# A nanobody against a Paraglaciecola NIPSNAP protein

The starting design was a 116-residue nanobody that sat against a NIPSNAP domain-containing protein from Paraglaciecola, meeting it mainly through the CDR3 loop.

Target sequence: MRQLIKTSLLCLSLTLLSNVQADEIKNKVYELRTYHTNEGKLPALQTRFREHTHAIFTRLGMKVIAYWTPTQEPNASNTLIYIIEHDSEEDAKQKWQTFIKDPQWVEAYQASIKDGKLVKSIDVVFMQATDYSPPL

Starting nanobody: QLQLVESGGGLVQAGGSMRLSCAASGSISGYEMGWHRQAPGKQRELVAAITSRGTDYDDSVKGRFTISRDNTKNTVYLQMNSLKVEDTAVYYCARAPLYSDGYDYWGQGTQVTVSS

Structure prediction before any mutation:
């Protein structure tokens, strides 16, 4: 009796955990961000990400999949691309609102633009995985 | 949700002047406001931006365009002087939170056409 109950509770817990993990993966959204810099500003933008932005993202629970730059001109010298994984679009909205008010971010941002703005524009696309996508 | 509505566009001869307005449905105080433009076949580009710390201009419009704001009317202006055919585009008003690289609200745009 007690052994069967413990085994049933363990199986139920493993089943619930598996369902929660599956639902979490299914519900993940991905935010593709393409930064277009002002002329000559990509090195300064990359320095801000390397020295400040990535660490702040990590501390705030904003999971970056990777950062890229294009390999071919004209975009190789002015473009930074990255993808953030979110639990949902609402989670993304809340975390971005927290990010732009973060004191470490505010300080880093202000320092980075002393000689003018770095970023000309940002393209944003929210995406979800297809059923044929490899695991990320 | 904030709405931005541009007005003042139209047809103007090269060398002429035009003033664009952007009316916001809510407060713009404490935000960056910007004018962007998109010419046919080109990507949208920043033209001018204004914050409490000052203004910034694309090199192609420096000395010809002036951005200004009236926070009590929640309105942003773009005075465009010495217009060139190359200034022909749809002009968009946008708002960004302070300390953000990106804009979170955009207007639907107003057409500016500069004829030779």
């Amino acid at each position: 009796m007690r052994q069967l109950i413990k085994t049933s509770l363990l199986c139920l817990s493993l089943t619930l955990l598996s369902n929660v993990q599956a639902d979490e993966i299914k519900n993940k959204v991905y935010e593709l961000r393409t930064y277009h810099t002002n002329e000559g500003k990509l090195p300064a933008l990359q320095t801000r990400f390397r020295e400040h932005t990535h660490a702040i993202f990590t501390r705030l629970g904003m999971k970056v999949i990777a950062y890229w730059t294009p390999t071919q001109e004209p975009n190789a010298s002015n473009t930074l691309i990255y993808i953030i994984e979110h639990d949902s679009e609402e989670d993304a909205k809340q975390k971005w609102q927290t990010f732009i008010k973060d004191p470490q971010w505010v300080e880093a941002y202000q320092a980075s633009i002393k000689d003018g703005k770095l970023v000309k524009s940002i393209d944003v696309v929210f995406m979800q995985a297809t059923d044929y996508s490899p695991p990320l | 949700q904030l709405q931005l509505v541009e007005s003042g566009g139209g047809l103007v001869q090269a060398g002429g002047s035009m003033r664009l307005s952007c009316a916001a449905s809510g407060s713009i105080s404490g935000y960056e406001m910007g004018w962007h433009r998109q010419a046919p076949g080109k990507q949208r580009e920043l033209v001018a931006a204004i914050t409490s710390r000052g203004t910034d201009y694309d090199d192609s419009v420096k000395g010809r365009f002036t951005i200004s704001r009236d926070n009590t009317k929640n309105t942003v202006y773009l005075q465009m002087n010495s217009l060139k055919v190359e200034d022909t585009a749809v002009y968009y008003c946008a708002r960004a939170p302070l300390y953000s690289d990106g804009y979170d609200y955009w207007g639907q745009g107003t057409q500016v056409t500069v004829s030779s």

All structures and outcomes here were computed, and none was confirmed by experiment. Residues are numbered sequentially along each chain, without an antibody numbering scheme.

In CDR3, Y99 lay against the target's helical residues V106, Y109 and Q110 and made a backbone hydrogen bond to its W105. Binder D101 formed a salt bridge with target R48 and rested on the strand residues Y35 and V119. Binder P97 leaned on target I100, while E32 of CDR1 paired with target K117.

## The salt bridge and the neighbouring helix

Against the target, the D101S variant was predicted to perform far worse than the running best, at this point the starting design. Serine is polar but has no charge to offer target R48, and the variant could not be placed reliably. Loss of the salt bridge was the likely cause.

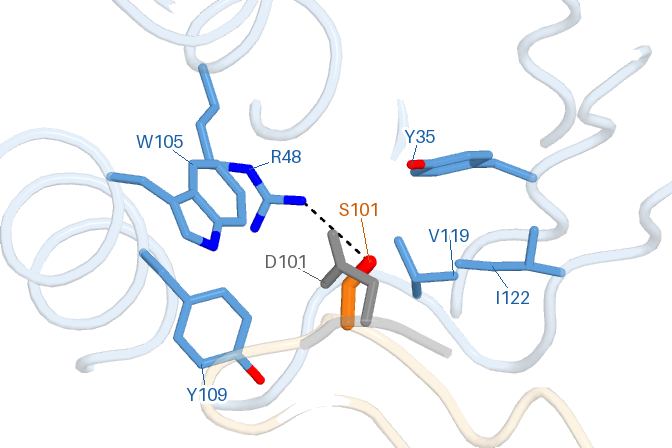
D101S, with the old side chain in gray, the new one in orange, and target residues including Y35, R48 and V119 in blue. Throughout, dashed lines are the polar contacts of just the one model drawn; the description keeps to bonds found in a majority of the models.

When D101F was applied instead, predicted binding went down sharply. A phenyl ring might in principle have kept aspartate's contacts with target Y35 and V119, but no dependable pose emerged. Nonpolar surface apparently could not replace the charge pair.

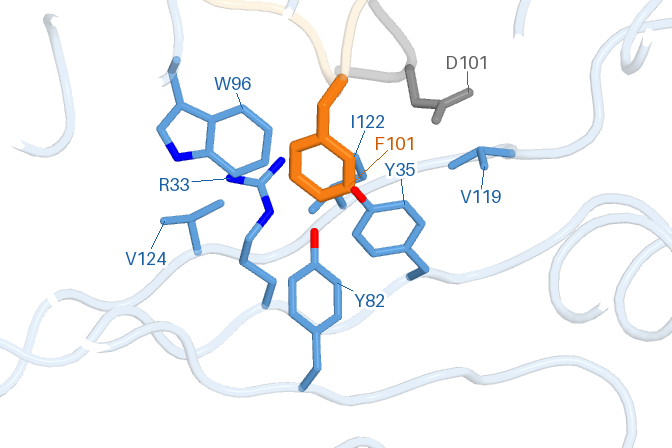
D101F laid onto the earlier design's pose, with target residues including Y35, W96 and V119.

For R53K, in CDR2, the computed call was no real difference. Arginine had only grazed target Q110, and lysine found no lasting partner, so little seemed to be at stake in this exchange of positive residues. R53 stayed.

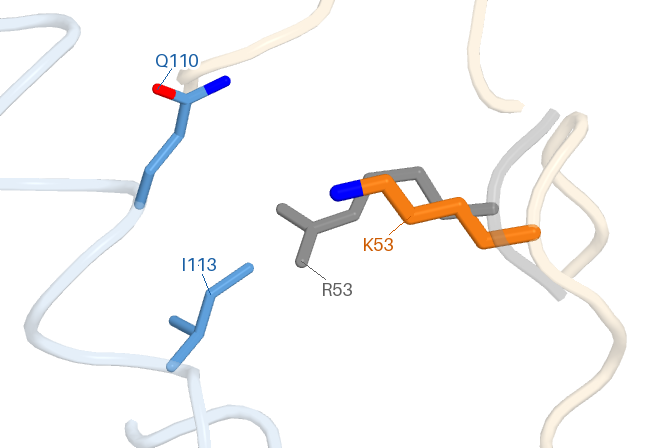
R53K with target Q110 and I113.

Variant D101I, modelled against the target, showed a large loss in affinity. A branched hydrocarbon replaced the carboxylate that had faced target R48, and the binder's placement became uncertain, again suggesting a need for negative charge.

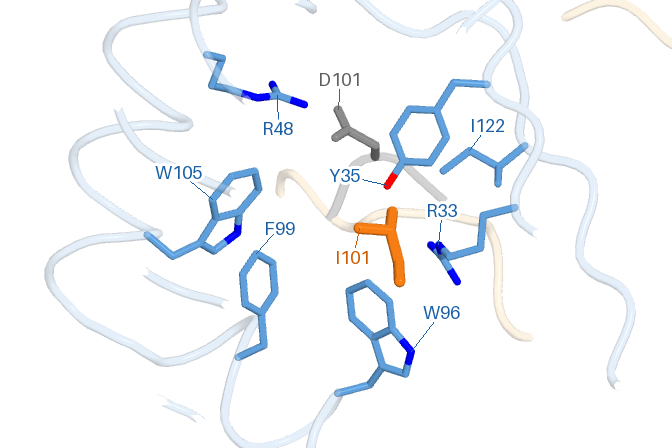
D101I laid onto the earlier design's pose, with target residues including Y35, R48 and W105.

With the binder carrying Y99L, its predicted affinity fell steeply. Tyrosine had spread its ring against target V106, Y109 and Q110, whereas the leucine variant had no trustworthy pose. Leucine is hydrophobic but shorter and branched, so this helical surface probably favored a broad, flat partner.

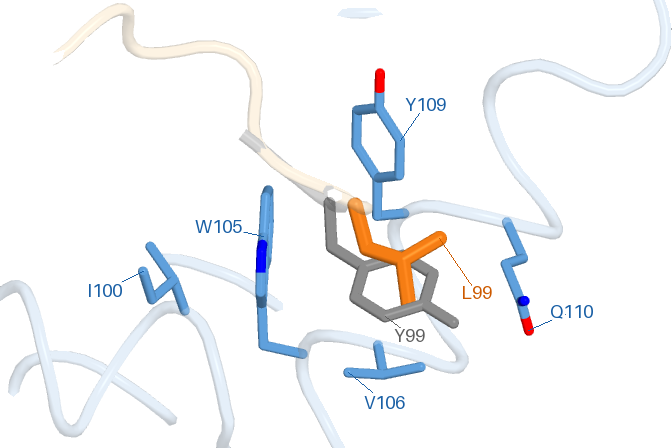
Y99L with target I100, W105, V106, Y109 and Q110.

The D101W variant performed far worse in the prediction than the running best, and its position on the target was unresolved. Tryptophan removed the charge that had paired with target R48. Its bulk may have added to the cost, although small serine had also fared badly.

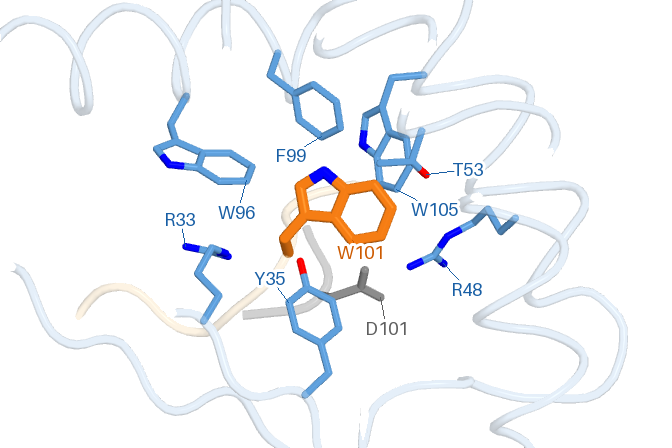
D101W laid onto the earlier design's pose, with target residues including R33, R48 and W96.

## The CDR2 edge, the helix and the strand surface

When D56Y was applied to CDR2, predicted binding stayed about flat. Aspartate had made no consistent contact, and tyrosine merely brushed target N38 and K117, while binder D101 lost its contact with target Y35. The larger side chain appeared to bury too little to matter, and it was not kept.

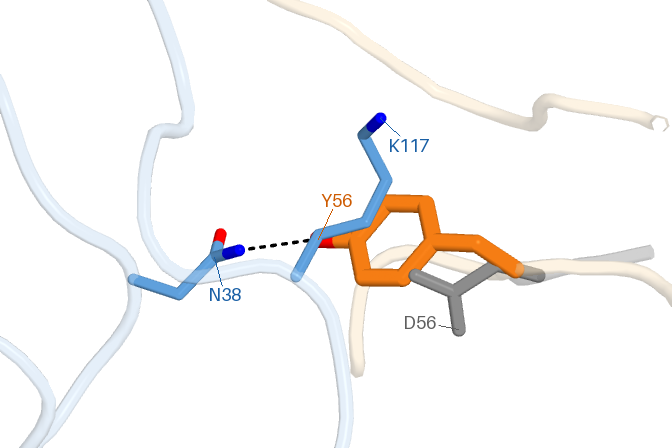
D56Y with target N38 and K117.

For Y99G, the computed call was worse. Glycine removed the whole side chain that had covered target V106, Y109 and Q110, and no reliable pose remained. The penalty was smaller than with leucine, a difference the contacts did not explain.

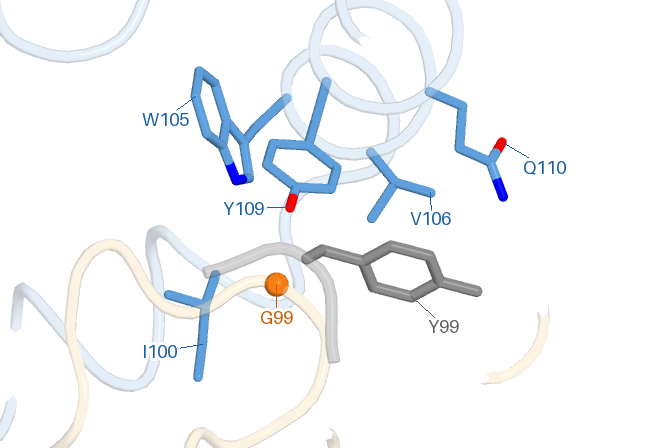
Y99G laid onto the earlier design's pose, with target residues including V106, Y109 and Q110.

Variant G102R, in CDR3, showed a gain in predicted affinity and became the running best. Glycine had scarcely reached target I122, whereas arginine lay against both I122 and V124. Its long aliphatic stem plausibly suited these nonpolar strand residues, since a charged side chain can also supply packing surface. Next door, binder D101 gained a hydrogen bond to target Y109 and lost contact with Y35, so some of the benefit may have been indirect.

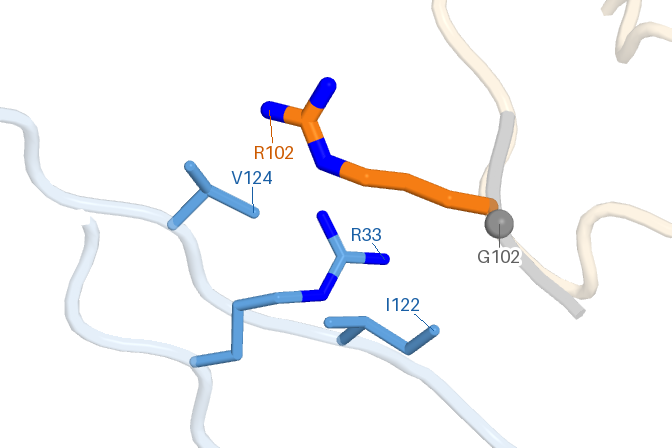
G102R with target R33, I122 and V124.

## The centre of CDR3 and its flanks

With Y99Q added to the binder now carrying R102, predicted affinity fell steeply. Glutamine kept the backbone hydrogen bond to target W105 and the contacts with V106 and Y109, but lost Q110, and binder R102 came away from target I122. Elsewhere, binder E45 and D58 gained salt bridges to target K120, while binder D59 approached the like-charged target E39. The new salt bridges evidently did not offset the missing ring and the other disturbances.

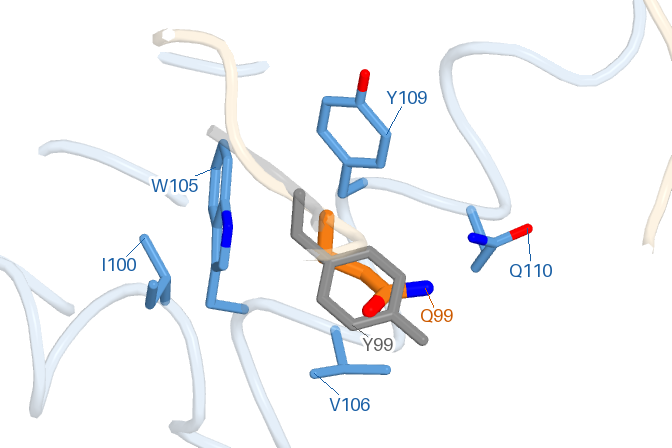
Y99Q with target I100, W105, V106, Y109 and Q110.

Against the target, the D101V variant was predicted to perform far worse than the running best. Aspartate had been pairing with target R48, hydrogen bonding to Y109 and resting against Y109 and V119. Valine, though similar in size, can make neither polar interaction, which probably accounted for the lack of a credible pose.

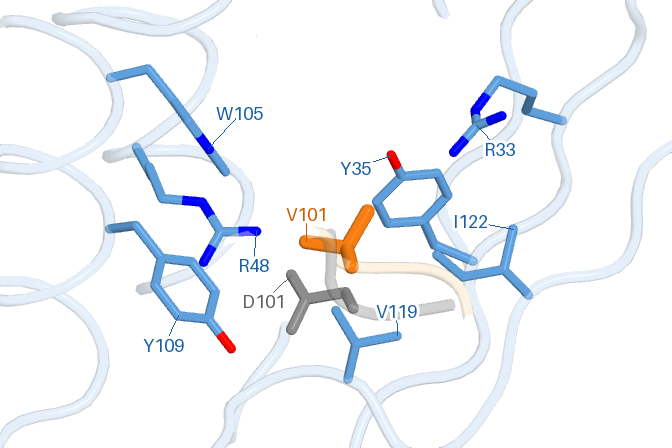
D101V with target residues including R48, Y109 and V119.

When Y99M was applied, modelled binding went down sharply. Tyrosine's fit against target V106, Y109 and Q110 gave way to an uncertain placement. Flexible methionine, like leucine, seemed unable to stand in for a rigid aromatic face.

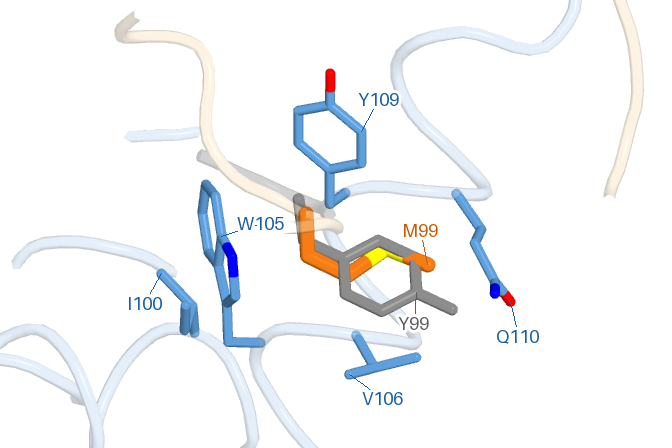
Y99M with target I100, W105, V106, Y109 and Q110.

For D56H, the computed call was essentially no difference. In the running best, this CDR2 aspartate now lay against target K117, and histidine did the same. That contact apparently did not depend on a negative charge, and D56 was retained.

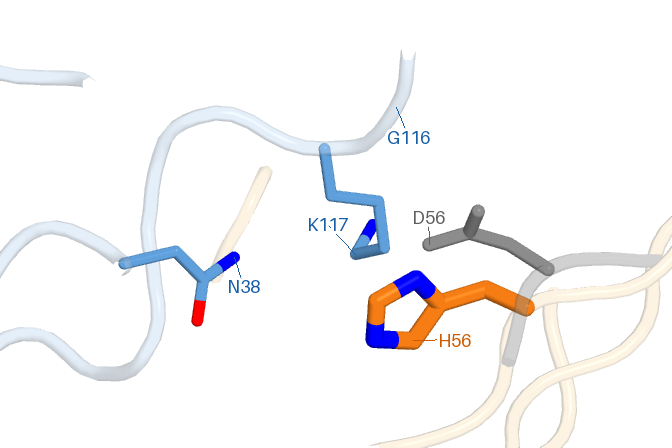
D56H with target N38, G116 and K117.

Variant Y99F showed no appreciable change in predicted affinity. Phenylalanine preserved the backbone hydrogen bond to target W105 and the contacts with V106, Y109 and Q110. Because it lacks only the hydroxyl, it pointed to the ring as the important part of tyrosine. The running best kept Y99.

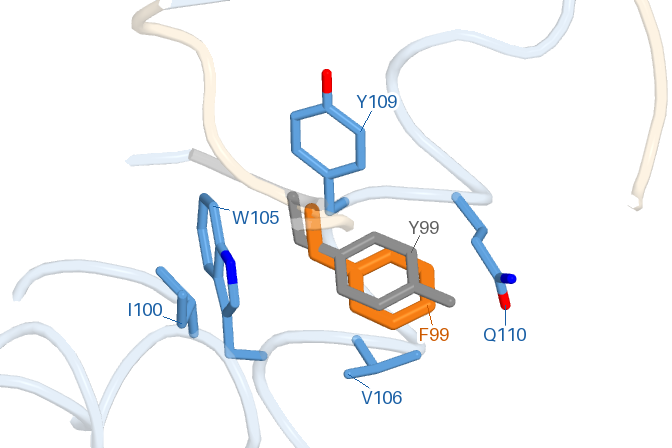
Y99F with target I100, W105, V106, Y109 and Q110.

With the binder carrying Y103L in CDR3, its expected affinity fell a long way. Tyrosine had only skimmed target K117 and leucine made no stable contact, so direct contacts hardly explained the size of the loss. Binder R102 did move close to the like-charged target R33, raising the possibility that Y103 had helped hold the loop in shape.

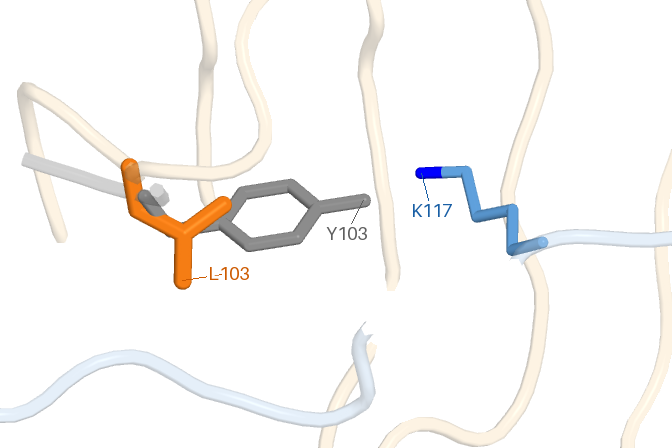
Y103L with target K117.

Against the target, the D101E variant was predicted to perform better than the running best, and replaced it. Glutamate kept the salt bridge to target R48 and the contacts with Y109 and V119, though not the hydrogen bond to Y109. Binder R53 settled against target Q110, binder Y99 traded its packing on Q110 for a hydrogen bond, and binder P97 left target I100. The extra methylene may have let the loop reseat while preserving the charge pair.

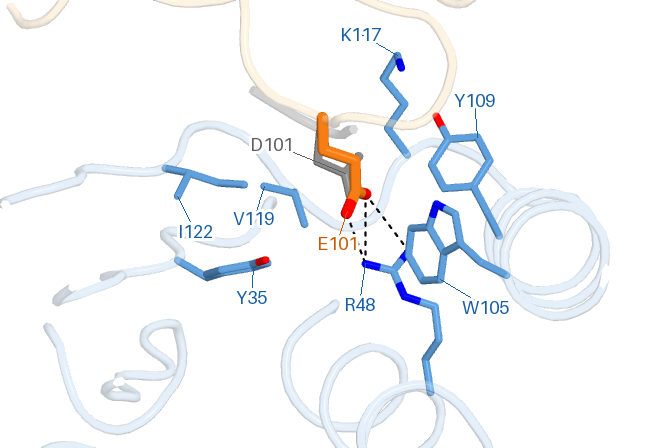
D101E with target residues including R48, Y109 and V119.

## The interface as a whole

The best design overall carried G102R and D101E. It was predicted to bind far better than the start, with moderate confidence in the modelled interface.

Final nanobody: QLQLVESGGGLVQAGGSMRLSCAASGSISGYEMGWHRQAPGKQRELVAAITSRGTDYDDSVKGRFTISRDNTKNTVYLQMNSLKVEDTAVYYCARAPLYSERYDYWGQGTQVTVSS

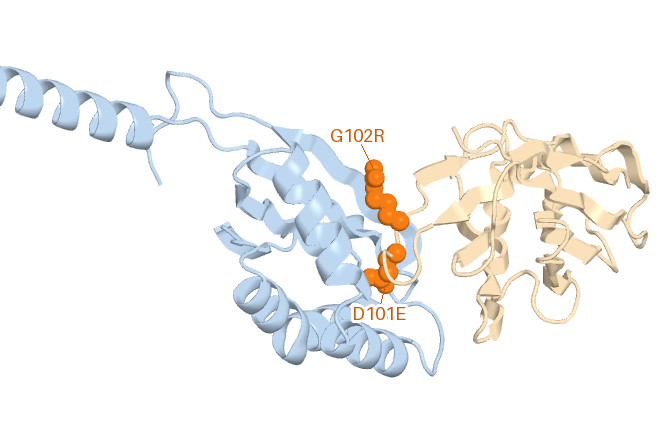
The final complex, with the target in pale blue, the binder in pale orange and the side chains changed by D101E and G102R as orange spheres.

The predictions favored a binder anchored by CDR3 positions 99, 101 and 102. Position 99 called for an aromatic ring, tyrosine or phenylalanine, against the target helix around V106 and Y109. Position 101 called for a carboxylate facing target R48, with glutamate preferred to aspartate in the presence of R102. At 102, arginine, the only replacement tried, covered target I122 and V124 and in the final design also hydrogen bonded to the I122 backbone.

Around this core, binder E32 formed a salt bridge with target K117, which binder D56 and framework L46 also touched, although E32 and L46 were never varied. CDR2 positions 53 and 56 tolerated the changes tried without benefit. The predictions argued against neutral residues at 101, nonaromatic residues at 99, and leucine in place of Y103, despite how little of the target that tyrosine touched.